Client: The target is a peptidase C39-like domain-containing protein from Actinomycetes.

Target sequence: MSIQWQDNGYTFYGKESLPLTARMQDPGSMECWAFCLGAVAGLPWSTVATHTALGDLTHGQNTANTNLLVERLNQLPGGPTLRLPARWYSPDWDGNKLRQMFPAAVAIDHHFVVALAIGKALGQPDAVRYWDPADAQIHTVTVDRFRQDFNPEFSVTRV

Starting minibinder: SIERALKGKVFRVRVRGRDYEAEVLSVIRRKSGRLNILLRFEGRYMYLAVYYDEETDEFEVRAGGRLLRKASSEEIEEIVEEIARRIVEVIKQ

In silico complex, binder last:
Amino acid sequence: MSIQWQDNGYTFYGKESLPLTARMQDPGSMECWAFCLGAVAGLPWSTVATHTALGDLTHGQNTANTNLLVERLNQLPGGPTLRLPARWYSPDWDGNKLRQMFPAAVAIDHHFVVALAIGKALGQPDAVRYWDPADAQIHTVTVDRFRQDFNPEFSVTRV
Amino acid sequence: SIERALKGKVFRVRVRGRDYEAEVLSVIRRKSGRLNILLRFEGRYMYLAVYYDEETDEFEVRAGGRLLRKASSEEIEEIVEEIARRIVEVIKQ
């Protein structure tokens, strides 16, 4: 099973899109953090929201609150194994590392997105493909532009 | 700074005969010029991203959350656009 593909001269590592079940949920009526974490975890956003008494993660990037949420979700019977919040990206990561770290729920300024994949191309800046619950659209931009626009800080990924 | 000019500001907008208020709770301005904004709107938090292009005098807006479940998607878009326009007016001053 391959988790990489070619597009527009890039080799992408990760997922092309969200799972169908995640795409069928109405992201416009839900908390962005719960949707993004649920999409990565394979859980309904309402389940994620139920297991947090941590308040609104969209007030800012809060690693401690996200650590607690991940620990609670990891205790769910039959549930996912999520990695604790970690660095969302490094230019030094090779394809094997990228496959482990994407897709990811990425904390950004006042918001969360799902970073689906990182694209590599010879002689080109890396690209990120991400889904934004704010507009329910997939975007592809350079990692540098993504940093300029959003200040991504940490991510939550599934083992 | 633009962040200080906006933080705490309350915008009242009128859309389709109804008044709405949005309070700016926090603003982060990125080097790109993009504003990443947390609003209190109708008792709930809302993410709002605004980018104003001085060269074209145009703006783009992206908003998270549907705060008025009974309002149409078109009405919500109009409200978001009006809030963004008011924010841009502050940016331009």

Consultant: Every structure and binding outcome here is computed, and none has been measured.

Client: What does N36H do to the binder?

Consultant: Asn36, on the third strand, has no assignable contacts because the starting design has no reliable pose. The variant is predicted to bind worse. Its placement is also uncertain, so contacts cannot explain the difference.

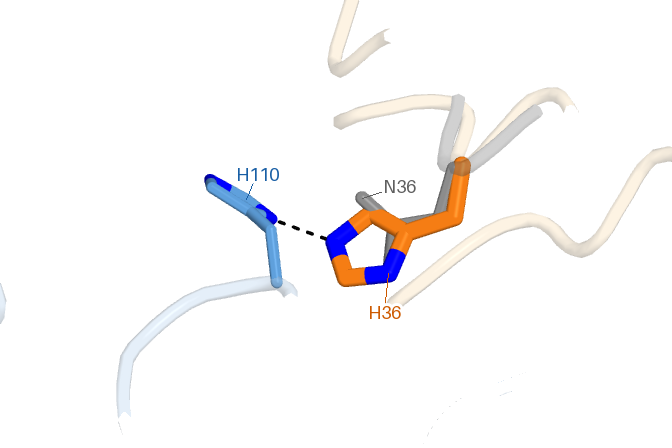
N36H near target His110, with the old binder overlaid on the new pose, the old side chain gray, the new one orange and target residues blue. Here and below, any dashes link polar atoms that lie close in one sampled model; the text goes by what most predictions agree on, which may be fewer bonds.

Client: What about Y45D, on the fourth strand?

Consultant: Tyr45 likewise has no defined partner. The predicted effect is positive, and this variant becomes the parent. Asp45 hydrogen-bonds to target His59 and rests against it, so a short hydrogen-bond acceptor probably helps settle the binder.

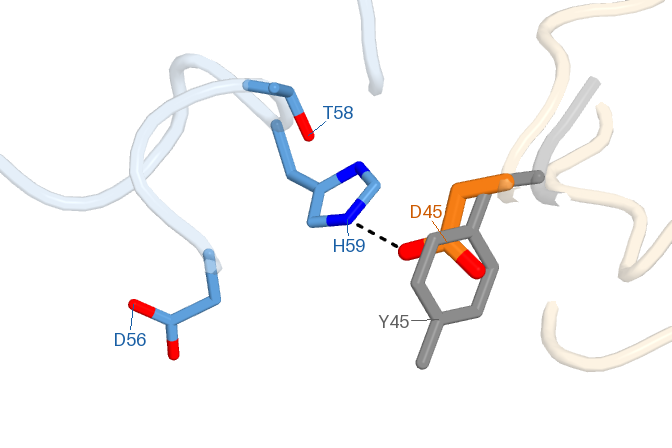
Y45D with target Asp56, Thr58 and His59.

Client: And M46I, L48M and Y51R together?

Consultant: None of these fourth-strand residues touches the target consistently in the parent. The variant is predicted to bind better, and all three substitutions carry forward. Arg51 forms a salt bridge with target Asp149, despite the like charge of target Arg145 nearby, while Ile46 and Met48 make no lasting contact. The bridge is a plausible cause, but is not tested alone.

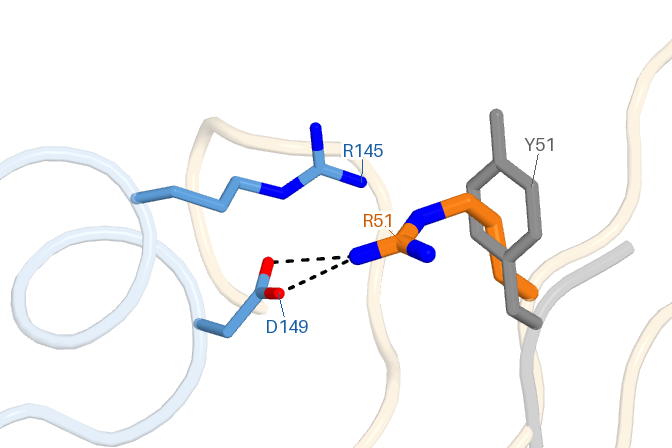
Y51R with target Arg145 and Asp149.

Client: How does R34M fare?

Consultant: Arg34, on the third strand, lies against target Asp149 and Phe150. Predicted binding improves, making this the parent. Met34 keeps those partners, and binder Ser32 gains a hydrogen bond to the backbone of target Gln148. A flexible, nonpolar side chain may suit the phenylalanine ring better than a charged one.

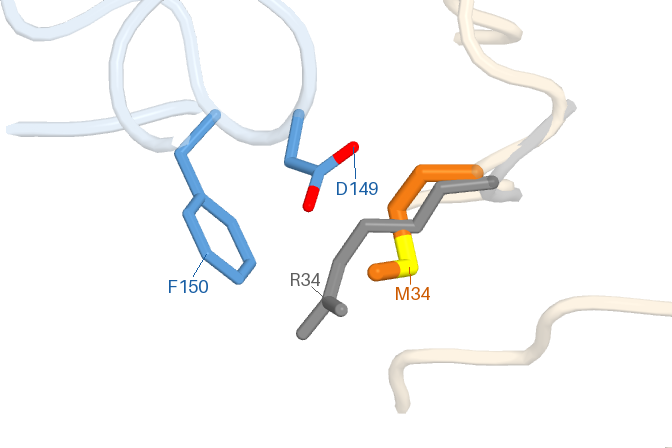
R34M with target Asp149 and Phe150.

Client: What happens with R44V, Y47G and R51V?

Consultant: Arg44 grazes target Ser29 and Met30, Tyr47 packs against target His110, His111 and Ala134, and Arg51 pairs with target Asp149. The predicted effect is strongly negative, with no reliable pose. Losing the ring and the salt bridge could both matter.

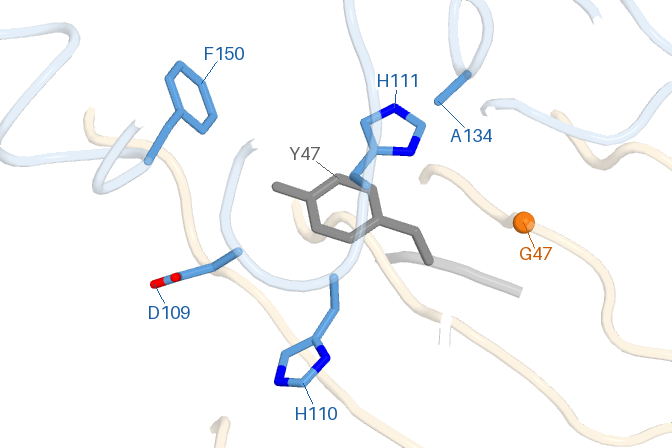
Y47G with target His110, His111, Ala134 and Phe150.

Client: What about N36Y?

Consultant: In the parent, Asn36 hydrogen-bonds to target Asp109 and the backbone of target Asp149. The variant is predicted to bind far worse and cannot be placed confidently. Tyrosine is probably too large to reproduce the link that a compact amide makes.

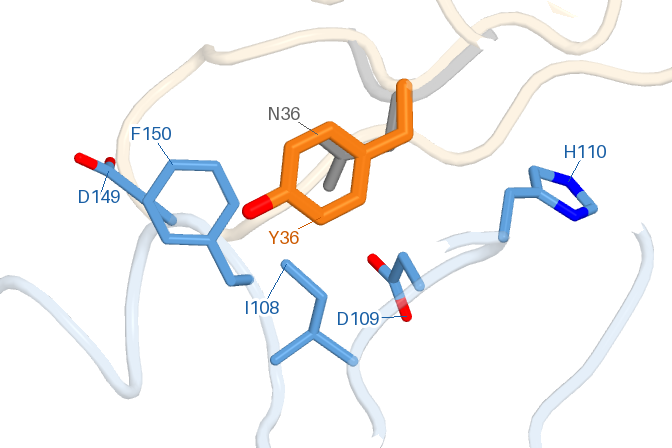
N36Y overlaid on the parent's pose, with target Asp109, His110 and Asp149.

Client: And L25F, R30L and D45E?

Consultant: On the second strand, Leu25 has no regular target contact, while Arg30 forms a salt bridge with target Asp109 and leans on Asp149 and Asn151. Asp45 bonds to target His59. Predicted binding falls sharply, leaving no dependable pose. Leucine cannot form the bridge and glutamate may overreach the histidine, but their effects cannot be separated from that of Phe25.

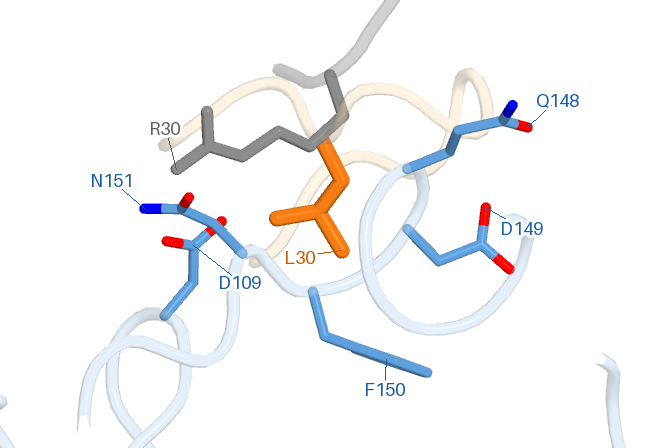
R30L overlaid on the parent's pose, with target Asp109, Asp149 and Asn151.

Client: What does Y47F do?

Consultant: It removes the hydroxyl from the ring lying against target His110, His111 and Ala134. The predicted effect is neutral, and the parent stays. Phe47 keeps both histidines and trades Ala134 for target Phe150, suggesting that the hydroxyl is dispensable.

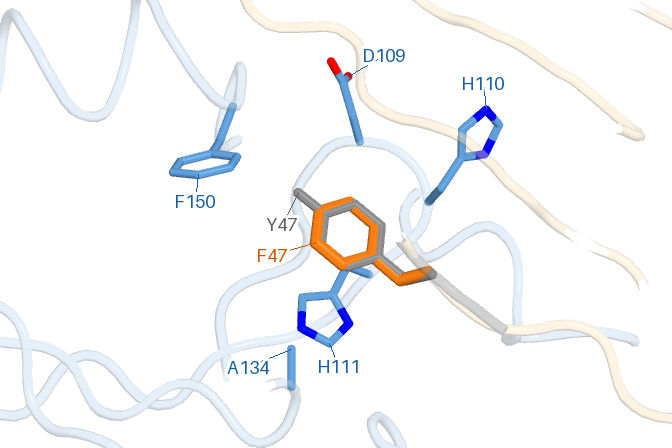
Y47F with target His110, His111, Ala134 and Phe150.

Client: How about L25A?

Consultant: Leu25 makes no sustained contact with the target. The variant is predicted to bind much worse, and its pose becomes uncertain. Interface contacts do not explain this; the leucine may support the binder's own structure.

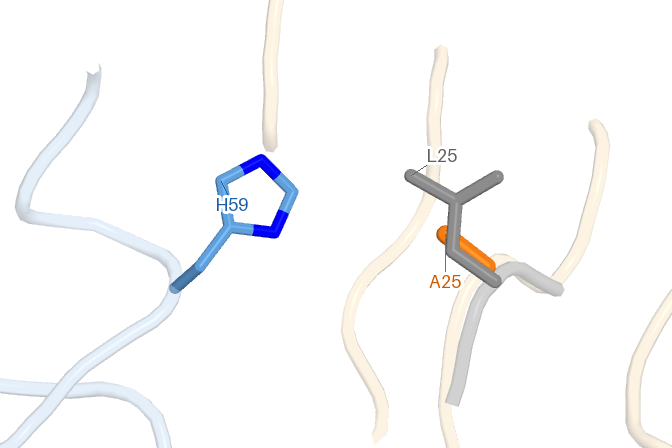
L25A overlaid on the parent's pose, with target His59.

Client: What about S32Y, A63F and G65V?

Consultant: Ser32, in a loop, hydrogen-bonds to target Gln148 and Asp149. Ala63, on the fifth strand, brushes target Ala134 and Asp135, and the loop residue Gly65 bonds backbone to backbone with that alanine. The predicted effect is heavily negative, and no clear pose emerges. Each substitution adds bulk close to the target, so crowding is plausible, though its source is unresolved.

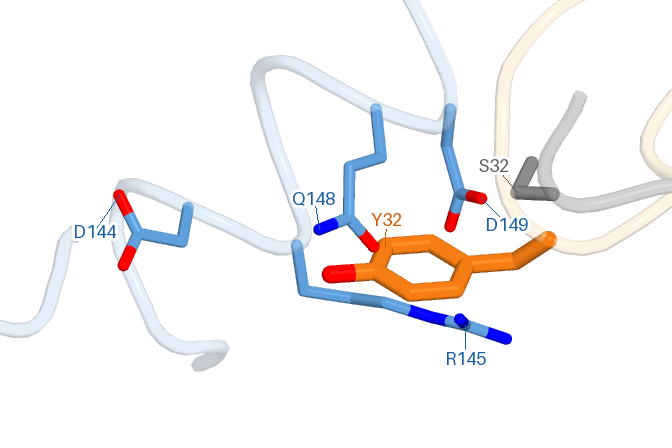
S32Y overlaid on the parent's pose, with target Arg145, Gln148 and Asp149.

Client: And S26H, D45N and A63R?

Consultant: Ser26 hydrogen-bonds to target His110 and Asp45 to target His59, while Ala63 lightly touches target Ala134 and Asp135. This combination is predicted to bind far worse, without a trustworthy pose. The larger side chains at 26 and 63, or the lost charge at 45, could be responsible.

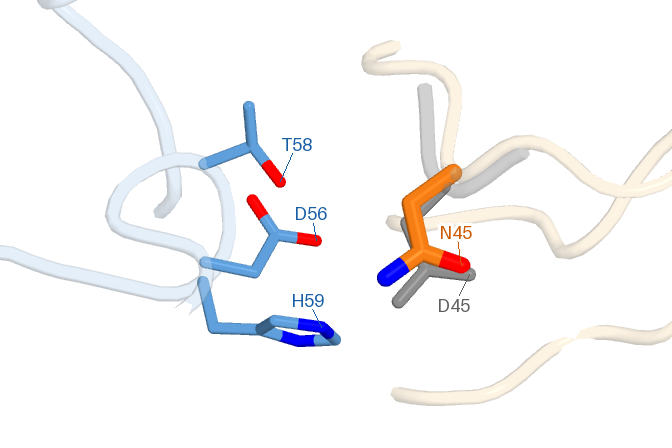
D45N overlaid on the parent's pose, with target Asp56, Thr58 and His59.

Client: What comes of I28T, N36D and L38G?

Consultant: Ile28 packs against target Asp109 and His110, Asn36 links target Asp109 and Asp149, and Leu38 lies against target His59 and His110. Predicted binding drops steeply, and the placement is unreliable. Asp36 would bring negative charge to an acidic patch while the other substitutions remove nonpolar packing, and any of these may contribute.

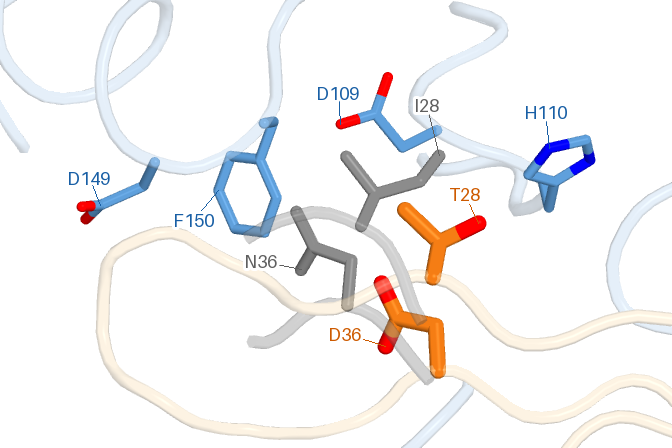
N36D and I28T with target Asp109, His110, Asp149 and Phe150.

Client: What does R62H do?

Consultant: Arg62, on the fifth strand, forms salt bridges with target Asp132 and Asp135, hydrogen-bonds to Tyr130, and packs against Ala134 and His139. The predicted effect is strongly negative. His62 only skims target Asp135, His139 and Phe150, and binder Tyr47 loses its contact with target Ala134. Shorter and usually neutral, histidine probably cannot satisfy the acidic pair.

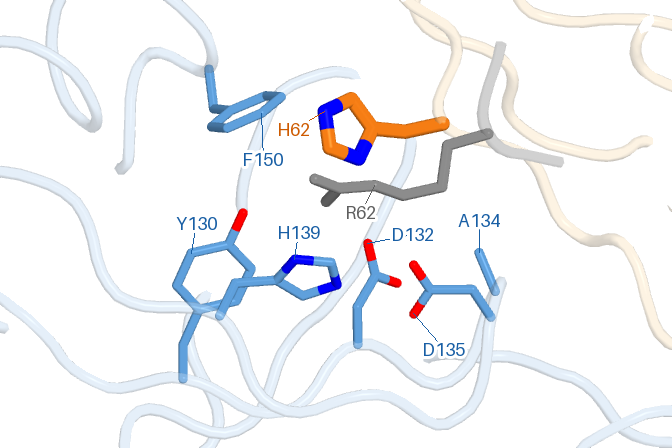
R62H with target Tyr130, Asp132, Asp135 and His139.

Client: How about L25V?

Consultant: This again replaces a leucine with no steady target partner. Predicted binding is about the same, so the parent stays. Val25 has no steady partner either, and binder Gly65 loses its bond to target Ala134 at no evident cost. Valine may retain enough nonpolar bulk to support the binder where alanine does not.

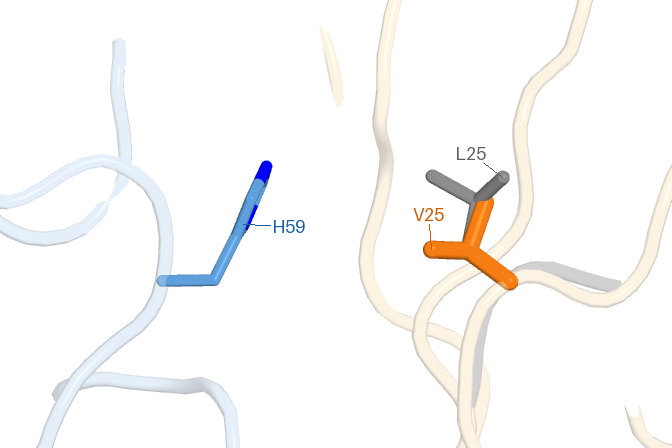
L25V with target His59.

Client: And A63V?

Consultant: Ala63 sits in light contact with target Ala134 and Asp135. The variant is predicted to bind worse. Val63 touches them just as lightly, and the binder's Gly65 backbone bond disappears. L25V loses that bond without penalty, so the contacts leave this result unexplained.

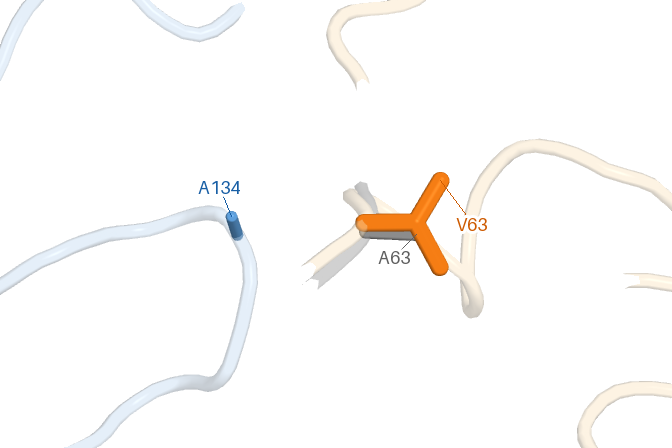
A63V with target Ala134.

Client: What about L38E, R62M and G65A?

Consultant: Leu38 packs against target His59 and His110, Arg62 pairs with target Asp132 and Asp135, and Gly65 bonds to the backbone of target Ala134. The predicted effect is severely negative, with no settled pose. Methionine cannot make salt bridges, which fits the R62H result, but the charge at 38 and the methyl at 65 may also matter.

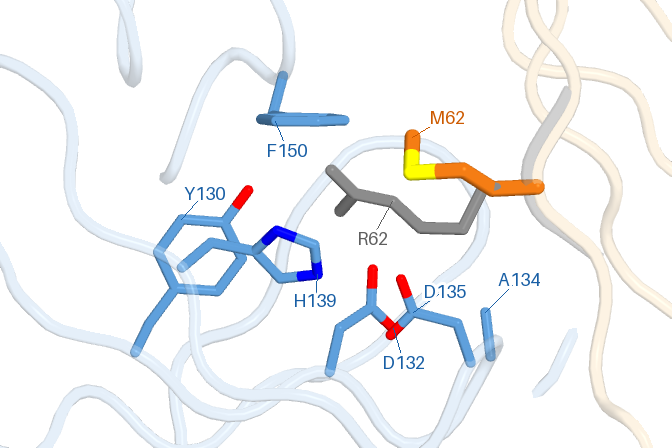
R62M overlaid on the parent's pose, with target Tyr130, Asp132 and Asp135.

Client: How does Y47R fare?

Consultant: Tyr47 rests on target His110, His111 and Ala134. Predicted binding weakens. Arg47 touches both histidines and target Phe150, just as Phe47 does, so the likely difference is chemical: a neutral ring suits this aromatic patch better than a flexible, charged chain.

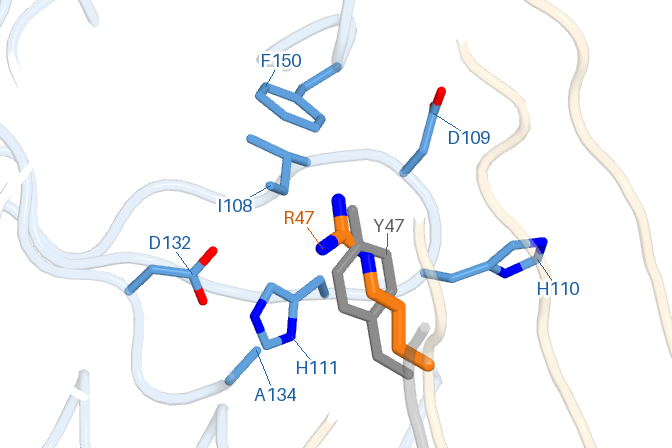
Y47R with target His110, His111, Ala134 and Phe150.

Client: And R62V?

Consultant: It replaces the arginine that engages target Tyr130, Asp132 and Asp135. The variant is predicted to bind worse. Val62 only grazes target Asp135, and binder Tyr47 and Gly65 both lose target Ala134, although binder Ser26 gains packing against target His110. The missing salt bridges are again the likely cause, but the contacts do not clearly show why valine costs less than histidine.

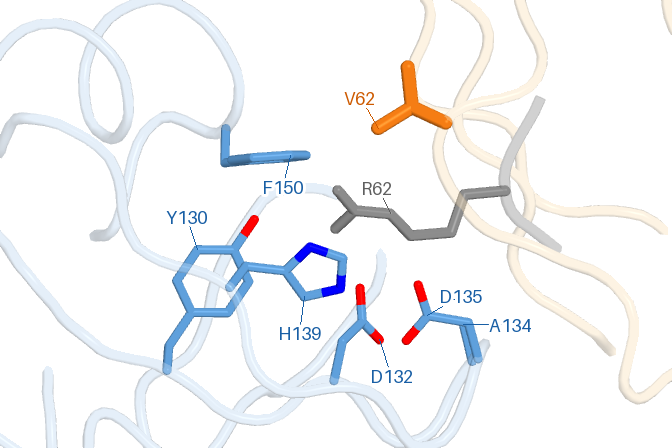
R62V with target Tyr130, Asp132, Asp135 and His139.

Client: Which design is best overall?

Consultant: The parent carrying R34M, Y45D, M46I, L48M and Y51R. It has a confidently modelled interface and is predicted to bind far better than the start.

Its sequence: SIERALKGKVFRVRVRGRDYEAEVLSVIRRKSGMLNILLRFEGRDIYMAVRYDEETDEFEVRAGGRLLRKASSEEIEEIVEEIARRIVEVIKQ

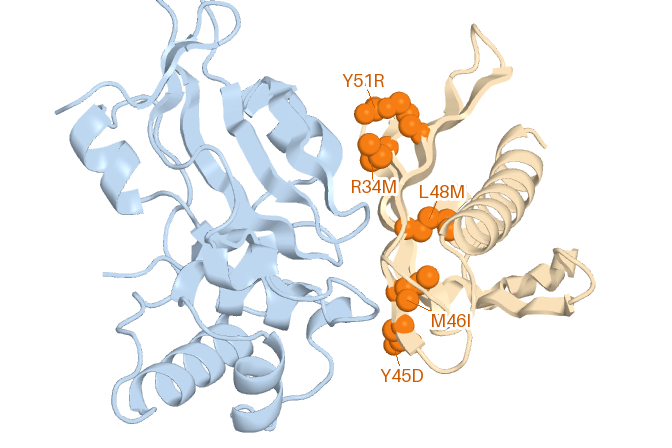
The final complex, with the target pale blue, the binder pale orange and side chains that differ from the start as orange spheres.

Client: What does this target want from a binder?

Consultant: The predictions favor positive charge facing its aspartates. Binder Arg62, at target Asp132 and Asp135, has the clearest support; Arg30 at target Asp109 and Arg51 at target Asp149 are tested only in combinations.

They also favor compact polar groups, with Asn36 linking target Asp109 and Asp149, and Asp45 meeting target His59. An aromatic ring at binder position 47 suits target His110 and His111, and Met34 suits target Phe150. Binder Ile28 and Leu38 add packing and Ser26 and Ser32 add hydrogen bonds, though their individual worth is unknown.

The predictions argue against rings at binder position 36, losing the arginine at 62, introducing one at 47, and enlarging Ala63. Position 25 appears to need a nonpolar side chain larger than alanine, even without steady contact with the target.